The target is a DUF433 domain-containing protein from Saliphagus, and the sequence used here may be one domain of it.

Target sequence: MTITSDEEVLGGEPRIEGTRIAVRHVAGKVIDAGHPPAYVADQLDCSLASVYEALSYYYDNPEEMRAADRANAAAFERVRDSSIKPKEPIS

Starting minibinder, 67 residues: SKIDRVIRPDPAVKPLYEVVFFPDENGKGNALIMLAGFIDQIIPDITEEEAREIARRYGIKFRNYWQ

Predicted structure:
Amino acid sequence: MTITSDEEVLGGEPRIEGTRIAVRHVAGKVIDAGHPPAYVADQLDCSLASVYEALSYYYDNPEEMRAADRANAAAFERVRDSSIKPKEPIS
Amino acid sequence: SKIDRVIRPDPAVKPLYEVVFFPDENGKGNALIMLAGFIDQIIPDITEEEAREIARRYGIKFRNYWQ
């Protein structure tokens, strides 16, 4: 069993056991960025089997994955919105 | 000392890290240590130079969000 969750690690996000590599990190690289699973396994220094287990978890748990994405996006937007934008041109 | 509070990025996944700086007032702001597009750590109330030093210290990418 290589996918685990612990409240103390990554806020309880599902991850490859023994690492800080979350399922959504693997999905981001393979699905969103289009990298081959073997390339991602090499880049992350983990087994190809672990990459496929992470992808299997992602596809088996769509609501959990969507909730994690929404939480991350909300946190990012809060930081962005509190930031001072560059001065915009005024006609 | 704010830099000293950063949890060391895992070297096994270093290529997935990026420091994104969000400026506030007087050259201060928030540095977000991103991992594969997701927030790993938020370092508040630091200068852009301090955020760049975090990136340099750990060999990870840096960008100012608005640039």
């Amino acid at each position: 069993m290589t996918i685990t969750s612990d409240e103390e690690v990554l806020g309880g996000e599902p991850r490859i056991e023994g690492t800080r590599i979350a399922v959504r990190h693997v999905a981001g690289k393979v699905i969103d960025a289009g990298h081959p699973p073997a390339y991602v396994a090499d880049q992350l220094d983990c087994s190809l089997a672990s990459v496929y287990e992470a992808l299997s978890y992602y596809y088996d748990n769509p609501e959990e994955m969507r909730a994690a994405d929404r939480a991350n996006a909300a946190a990012f937007e809060r930081v962005r919105d509190s930031s001072i934008k560059p001065k915009e041109p005024i006609s | 000392s704010k830099i000293d509070r950063v949890i060391r990025p895992d070297p096994a996944v270093k290529p997935l890290y990026e420091v994104v700086f969000f400026p506030d007032e007087n050259g201060k702001g928030n540095a977000l240590i991103m991992l594969a597009g997701f927030i790993d750590q938020i370092i508040p109330d630091i200068t852009e130079e301090e955020a760049r030093e975090i990136a340099r210290r750990y060999g990870i990418k840096f960008r100012n969000y608005w640039q």

The site on the target includes a largely polar region around Arg20, Arg24, His25 and Lys29, a helical face carrying Asn72, Ala75, Phe76 and Val79, and a loop from Ser83 to Pro86. All structures and binding effects here are computed rather than measured. Each step changes the working design, meaning the best binder so far, and is judged against it.

Step 1. Binder Pro11, in a loop, has no steady target contact, while Leu35, in the second strand, rests against target His25. Do P11D and L35Q do anything to binding?

Prediction: Yes, they strengthen it, and both are kept. Gln35 touches target Leu10 and hydrogen-bonds to the backbone of Arg20, while Asp11 makes no lasting contact. Binder Gly37 and Asp40 also gain hydrogen bonds. Glutamine's amide plausibly suits this polar region, though neither change is tested alone.

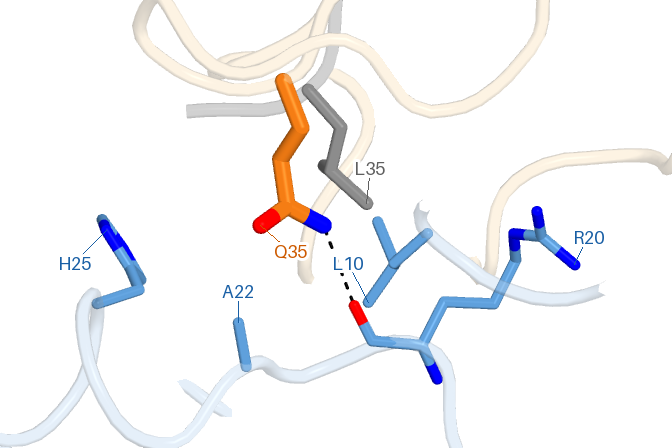
L35Q beside target Leu10, Arg20, Ala22 and His25, with the old side chain gray, the new one orange and target residues blue. Here and below, any dashes link polar atoms that lie close in one sampled model; the description keeps to bonds found in a majority of the models.

Step 2. In the binder's first strand, Phe22 lies against target Phe76, Val79, Arg80 and Ser83, and Asp24 grazes Ser82 and Ile84. In its third strand, Asp40 forms a salt bridge with target Arg20 and a hydrogen bond to the Leu10 backbone. Do F22Y, D24N and D40G cost any binding?

Prediction: Yes, a great deal, and they are dropped. The variant has no reliable modelled placement. Losing the Asp40 carboxylate is one possible cause, but the effects cannot be separated.

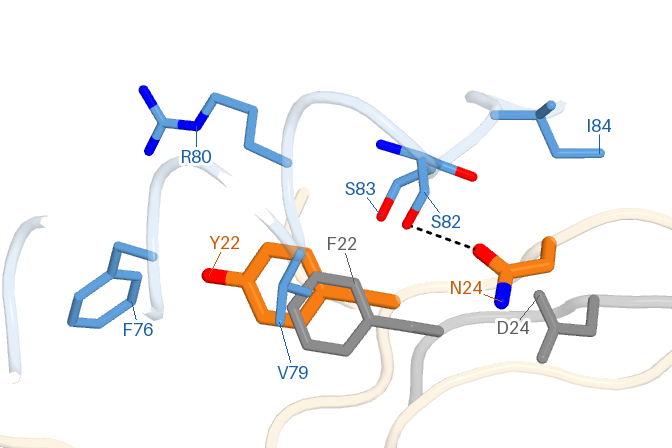
F22Y and D24N with target Phe76, Val79, Arg80 and Ser82 to Ile84.

Step 3. Binder Phe22 again starts against target Phe76, Val79, Arg80 and Ser83. How does F22Y alone alter the interaction?

Prediction: The interaction is diminished, so Phe22 stays. Tyr22 keeps its other partners but loses target Phe76, and binder Tyr65 loses Phe76 and Arg80. The added hydroxyl probably fits poorly in this hydrophobic cluster.

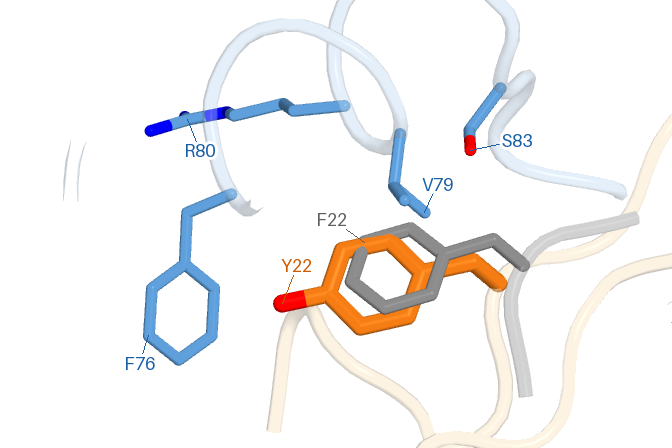
F22Y among target Phe76, Val79, Arg80 and Ser83.

Step 4. Binder Leu32, in the second strand, covers target Phe76 and Val79. Binder Phe38, in a loop, meets target Glu13, Arg24 and Asn72, and binder Asp40 holds Leu10 and Arg20. Do L32A, F38Q and D40A affect binding at all?

Prediction: Yes, they weaken it greatly and are discarded. No trustworthy bound arrangement emerges, perhaps because hydrophobic surface and a salt bridge are removed together.

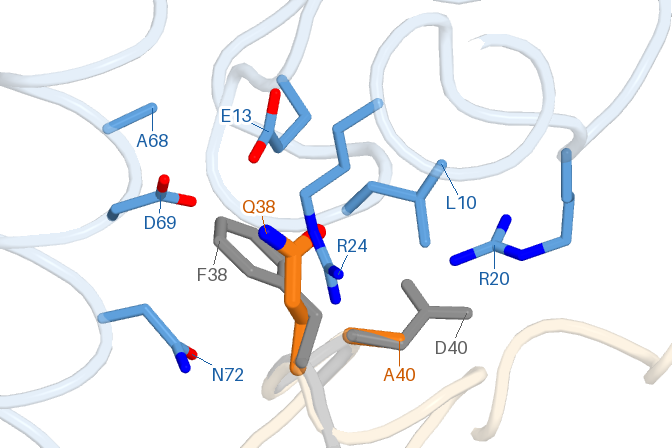
F38Q and D40A laid onto the working design's pose, near target Leu10, Glu13, Arg20, Arg24 and Asn72.

Step 5. Binder Phe22 sits on the target surface around Phe76, and binder Gln35 engages target Leu10 and the Arg20 backbone. Is there a binding cost to F22Y with Q35R?

Prediction: Yes, a large one, and neither is kept. The binder cannot be placed with confidence. Since F22Y alone does less harm, Arg35 probably adds to the loss, perhaps by bringing positive charge toward target Arg20.

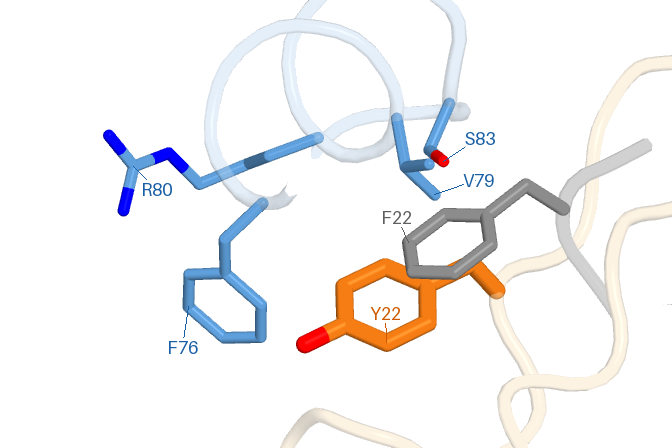
F22Y facing target Phe76, Val79, Arg80 and Ser83.

Step 6. Binder Asp24 brushes target Ser82 and Ile84, second-strand Asn30 touches target Val79, and loop residue Tyr65 leans on target Phe76 and Arg80. How do D24S, N30L and Y65R alter the interaction?

Prediction: It is sharply diminished, and the working design stands. The geometry is too uncertain to read contacts from. Replacing an aromatic ring with a positive charge beside target Arg80 may contribute.

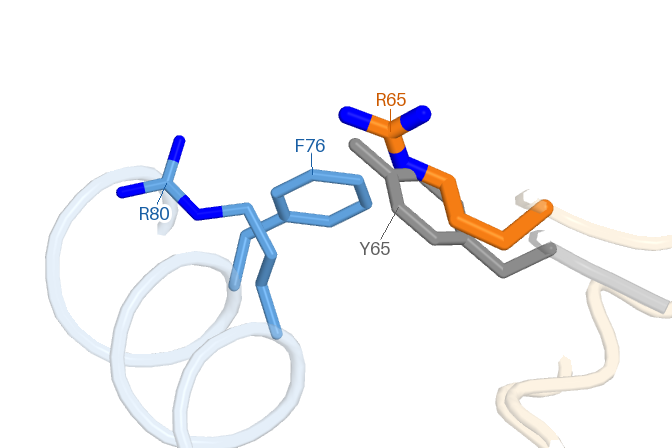
Y65R next to target Phe76 and Arg80.

Step 7. Trp66, in the binder's terminal loop, hydrogen-bonds to target Ser83 and lies along Lys85 and Pro86. Does W66D do anything to binding?

Prediction: Yes, it weakens it and is rejected. Asp66 retains only the contact with target Pro86. A short, charged side chain seems unable to cover this loop as a ring does.

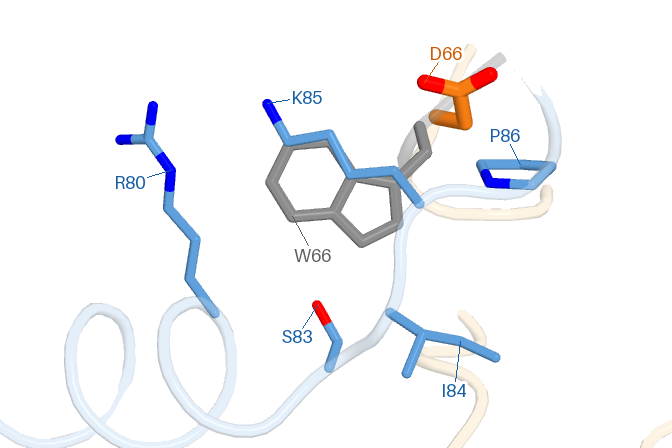
W66D alongside target Arg80 and Ser83 to Pro86.

Step 8. Binder Met34, in the second strand, touches target Phe76, and loop residue Gly37 makes a backbone hydrogen bond to target Asn72. Do M34V and G37W cost any binding?

Prediction: Yes, binding drops, so both are set aside. Trp37 keeps the backbone bond but adds no contact, and Val34 loses target Phe76. Binder Ile7 also parts from target Arg20. Valine's shorter reach or tryptophan's bulk could be responsible.

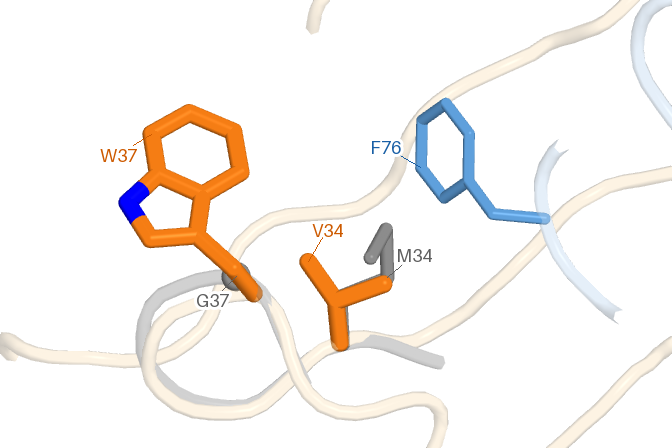
G37W and M34V with target Phe76.

Step 9. Binder Phe38 nestles against target Glu13, Arg24 and Asn72. How does F38Y alter the interaction?

Prediction: It is diminished, and the change is dropped. Tyr38 keeps those contacts and adds a hydrogen bond to Glu13. However, binder Ile7 loses target Arg20, binder Gln35 loses Leu10, and binder Asp40 loses its bond to the Leu10 backbone. These losses apparently outweigh the new bond.

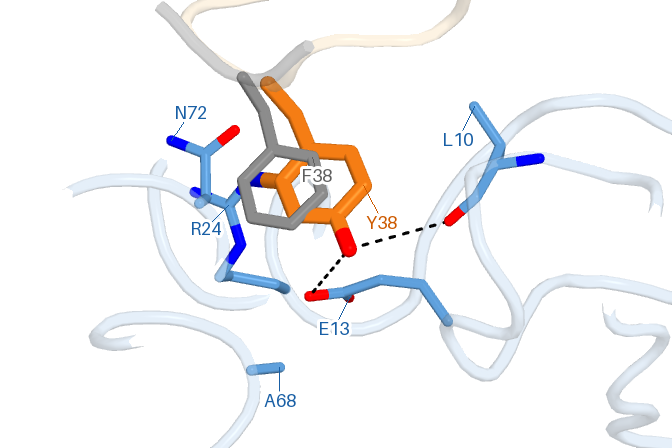
F38Y amid target Leu10, Glu13, Arg24 and Asn72.

Step 10. Binder Pro23, in the first strand, pairs backbone to backbone with target Ile84, while binder Gln35 touches target Leu10 and bonds to the Arg20 backbone. Do P23A and Q35L carry a binding cost?

Prediction: Yes, some binding is lost, and neither is kept. Ala23 preserves the backbone pairing. Leu35 returns to target His25 without the hydrogen bond, and binder Asp40 leaves target Leu10. Together with step 1, this suggests that the amide at position 35 matters.

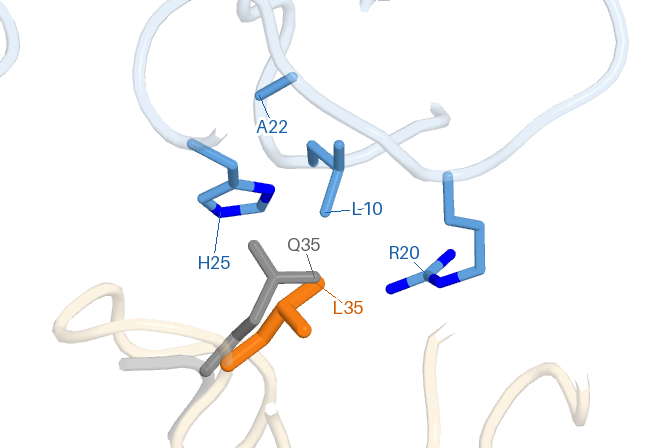
Q35L near target Leu10, Arg20, Ala22 and His25.

Step 11. Binder Ile7, in a loop, touches target Arg20, and binder Asp40 pairs with that arginine and the Leu10 backbone. Do I7A and D40L make any difference to binding?

Prediction: Yes, they weaken it and are discarded. Neither new residue holds a steady contact, and binder Gln35 loses its partners too. Every variant lacking Asp40 fares worse, which suggests a useful carboxylate, although each carries other changes.

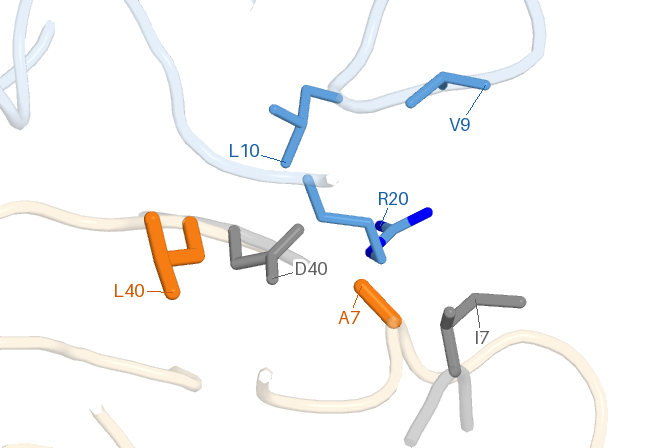
D40L and I7A with target Val9, Leu10 and Arg20.

Step 12. Binder Leu16, in a loop, rests on target His25. How does L16R alter the interaction?

Prediction: It is diminished, so the working design stands. Arg16 still touches His25 and now hydrogen-bonds to it, but sits close to target Lys29, and contacts elsewhere with target Leu10 and Asn72 are lost. Repulsion between the positive charges is a likely cause.

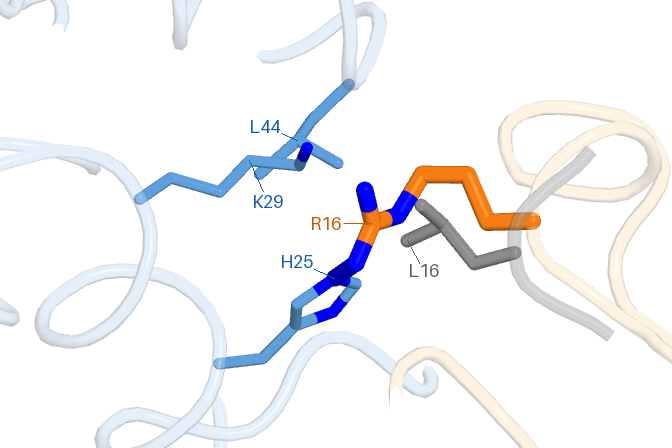
L16R beside target His25, Lys29 and Leu44.

Step 13. In the binder's loops, Pro9 skims target Arg20, Leu16 touches target His25, and Trp66 engages target Ser83, Lys85 and Pro86. Do P9D, L16D and W66Y do anything to binding?

Prediction: Yes, they strengthen it, and all are carried forward. Asp16 hydrogen-bonds to target His25 and forms a salt bridge with Lys29. Tyr66 keeps tryptophan's contacts and adds target Ile84, while Asp9 has no steady partner. Binder Gln35 also bonds to His25. The contrast with Arg16 suggests that complementing Lys29 helps, though no single change can take the credit.

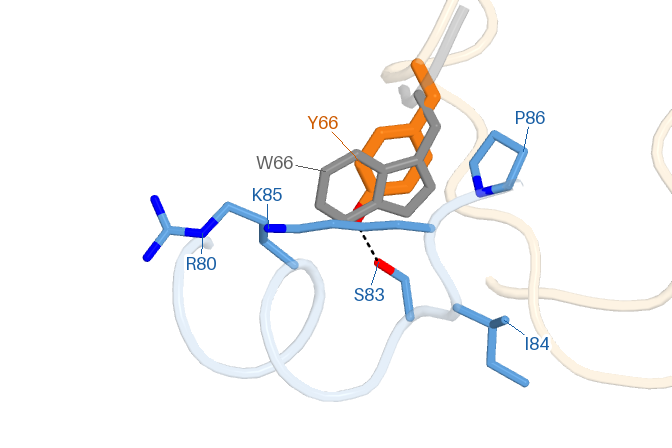
W66Y along target Arg80 and Ser83 to Pro86.

Step 14. Binder Leu32 contacts target Phe76 and Val79. Binder Ile39, in a loop, presses on target Ala75 and Phe76 and bonds through its backbone to Asn72. Do L32V and I39H cost any binding?

Prediction: Yes, the loss is large, and the pair is dropped. No dependable complex emerges. A polar histidine may suit this hydrophobic face poorly, but this step cannot apportion the effect.

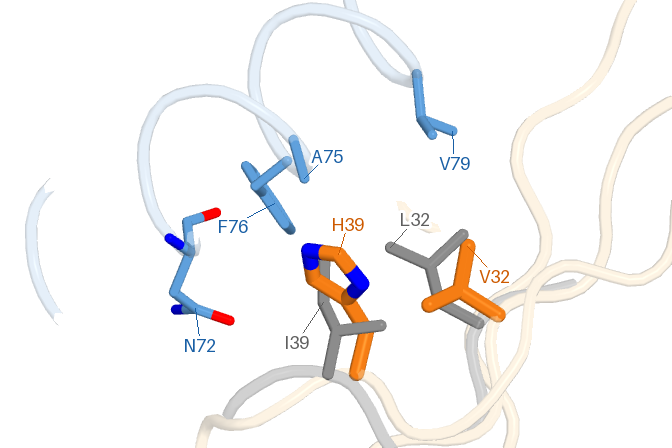
I39H and L32V laid onto the working design's pose, with target Asn72, Ala75, Phe76 and Val79.

Step 15. Binder Ala12, in a loop, has no lasting contact, and binder Phe38 now touches target Arg24 and Asn72. How do A12G and F38P alter the interaction?

Prediction: It is enhanced, and both are kept. Pro38 sits against target Ala22 and Arg24, and Gly12 grazes target Gly18. Binder Val13 gains contacts with target Thr19 and Ile21 and a backbone bond with Arg20, while binder Gln35 loses its bond to His25. Flexible glycine, rigid proline or both may help the loops settle.

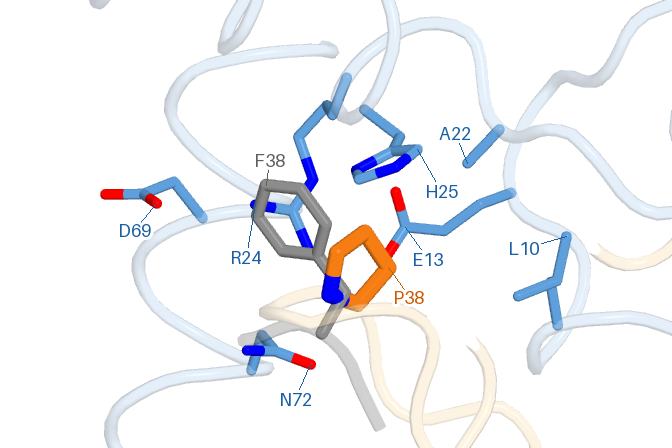
F38P among target Glu13, Ala22, Arg24, His25 and Asn72.

Step 16. Binder Leu32 still lies on target Phe76 and Val79. Does L32V alone do anything to binding?

Prediction: Yes, it strengthens it and is kept. Val32 touches only Val79, so local contacts do not explain the gain. Elsewhere, binder Asp10 forms a salt bridge with target Arg20, and binder Arg8 bonds to the target Glu8 backbone, though it also nears the like-charged Arg20. Binder Ile7 and Val13 release that arginine. The result points toward I39H as the trouble in step 14, although the working design has since changed.

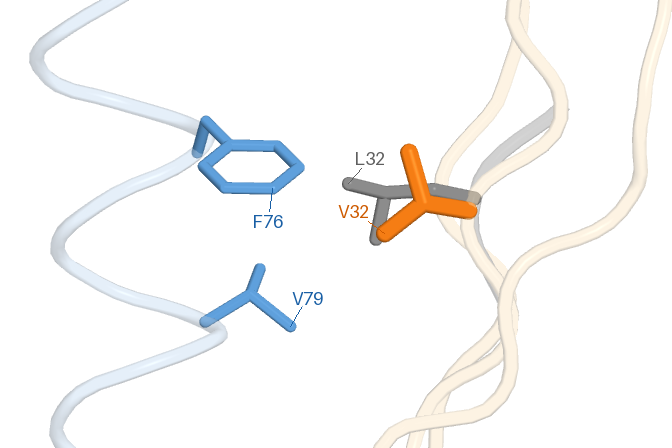
L32V with target Phe76 and Val79.

The best design overall comes from step 16. It carries P9D, P11D, A12G, L16D, L32V, L35Q, F38P and W66Y, has a confidently modelled interface, and is predicted to bind far better than the start.

Final sequence: SKIDRVIRDDDGVKPDYEVVFFPDENGKGNAVIMQAGPIDQIIPDITEEEAREIARRYGIKFRNYYQ

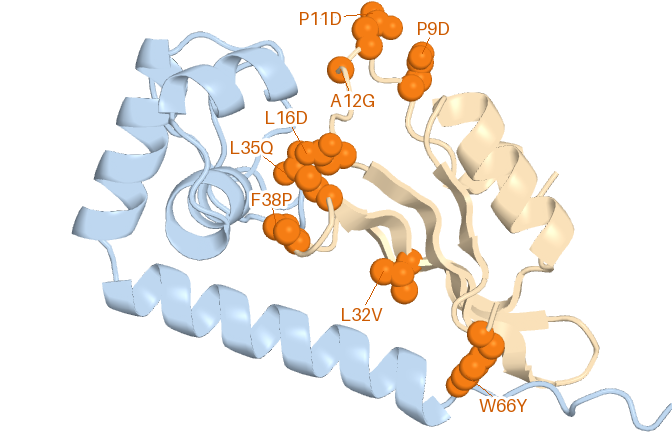
The whole final complex, with the target pale blue, the binder pale orange and side chains that differ from the start as orange spheres.

Against the target's Phe76 and Val79 face, the predictions favor hydrophobic and aromatic binder residues: Phe22, Val32, Met34, Ile39 and Tyr65, of which only positions 22 and 32 are tested singly. Along the target loop from Ser83 to Pro86, they favor backbone pairing at binder position 23 and a ring that can hydrogen-bond at 66.

In the polar region, they favor binder acids facing target bases, with Asp16 at Lys29 and both Asp10 and Asp40 at Arg20. They also favor binder Gln35 bonding to the target backbone, and Pro38 together with Gly12, though this evidence comes from combined changes.

The predictions argue against positive charge near target Lys29, tyrosine at binder position 22 or 38 and aspartate at 66, and, less certainly, against removing Asp40 or making position 39 polar. As Tyr38 and Arg16 suggest, a new hydrogen bond may not pay for the contacts it disturbs.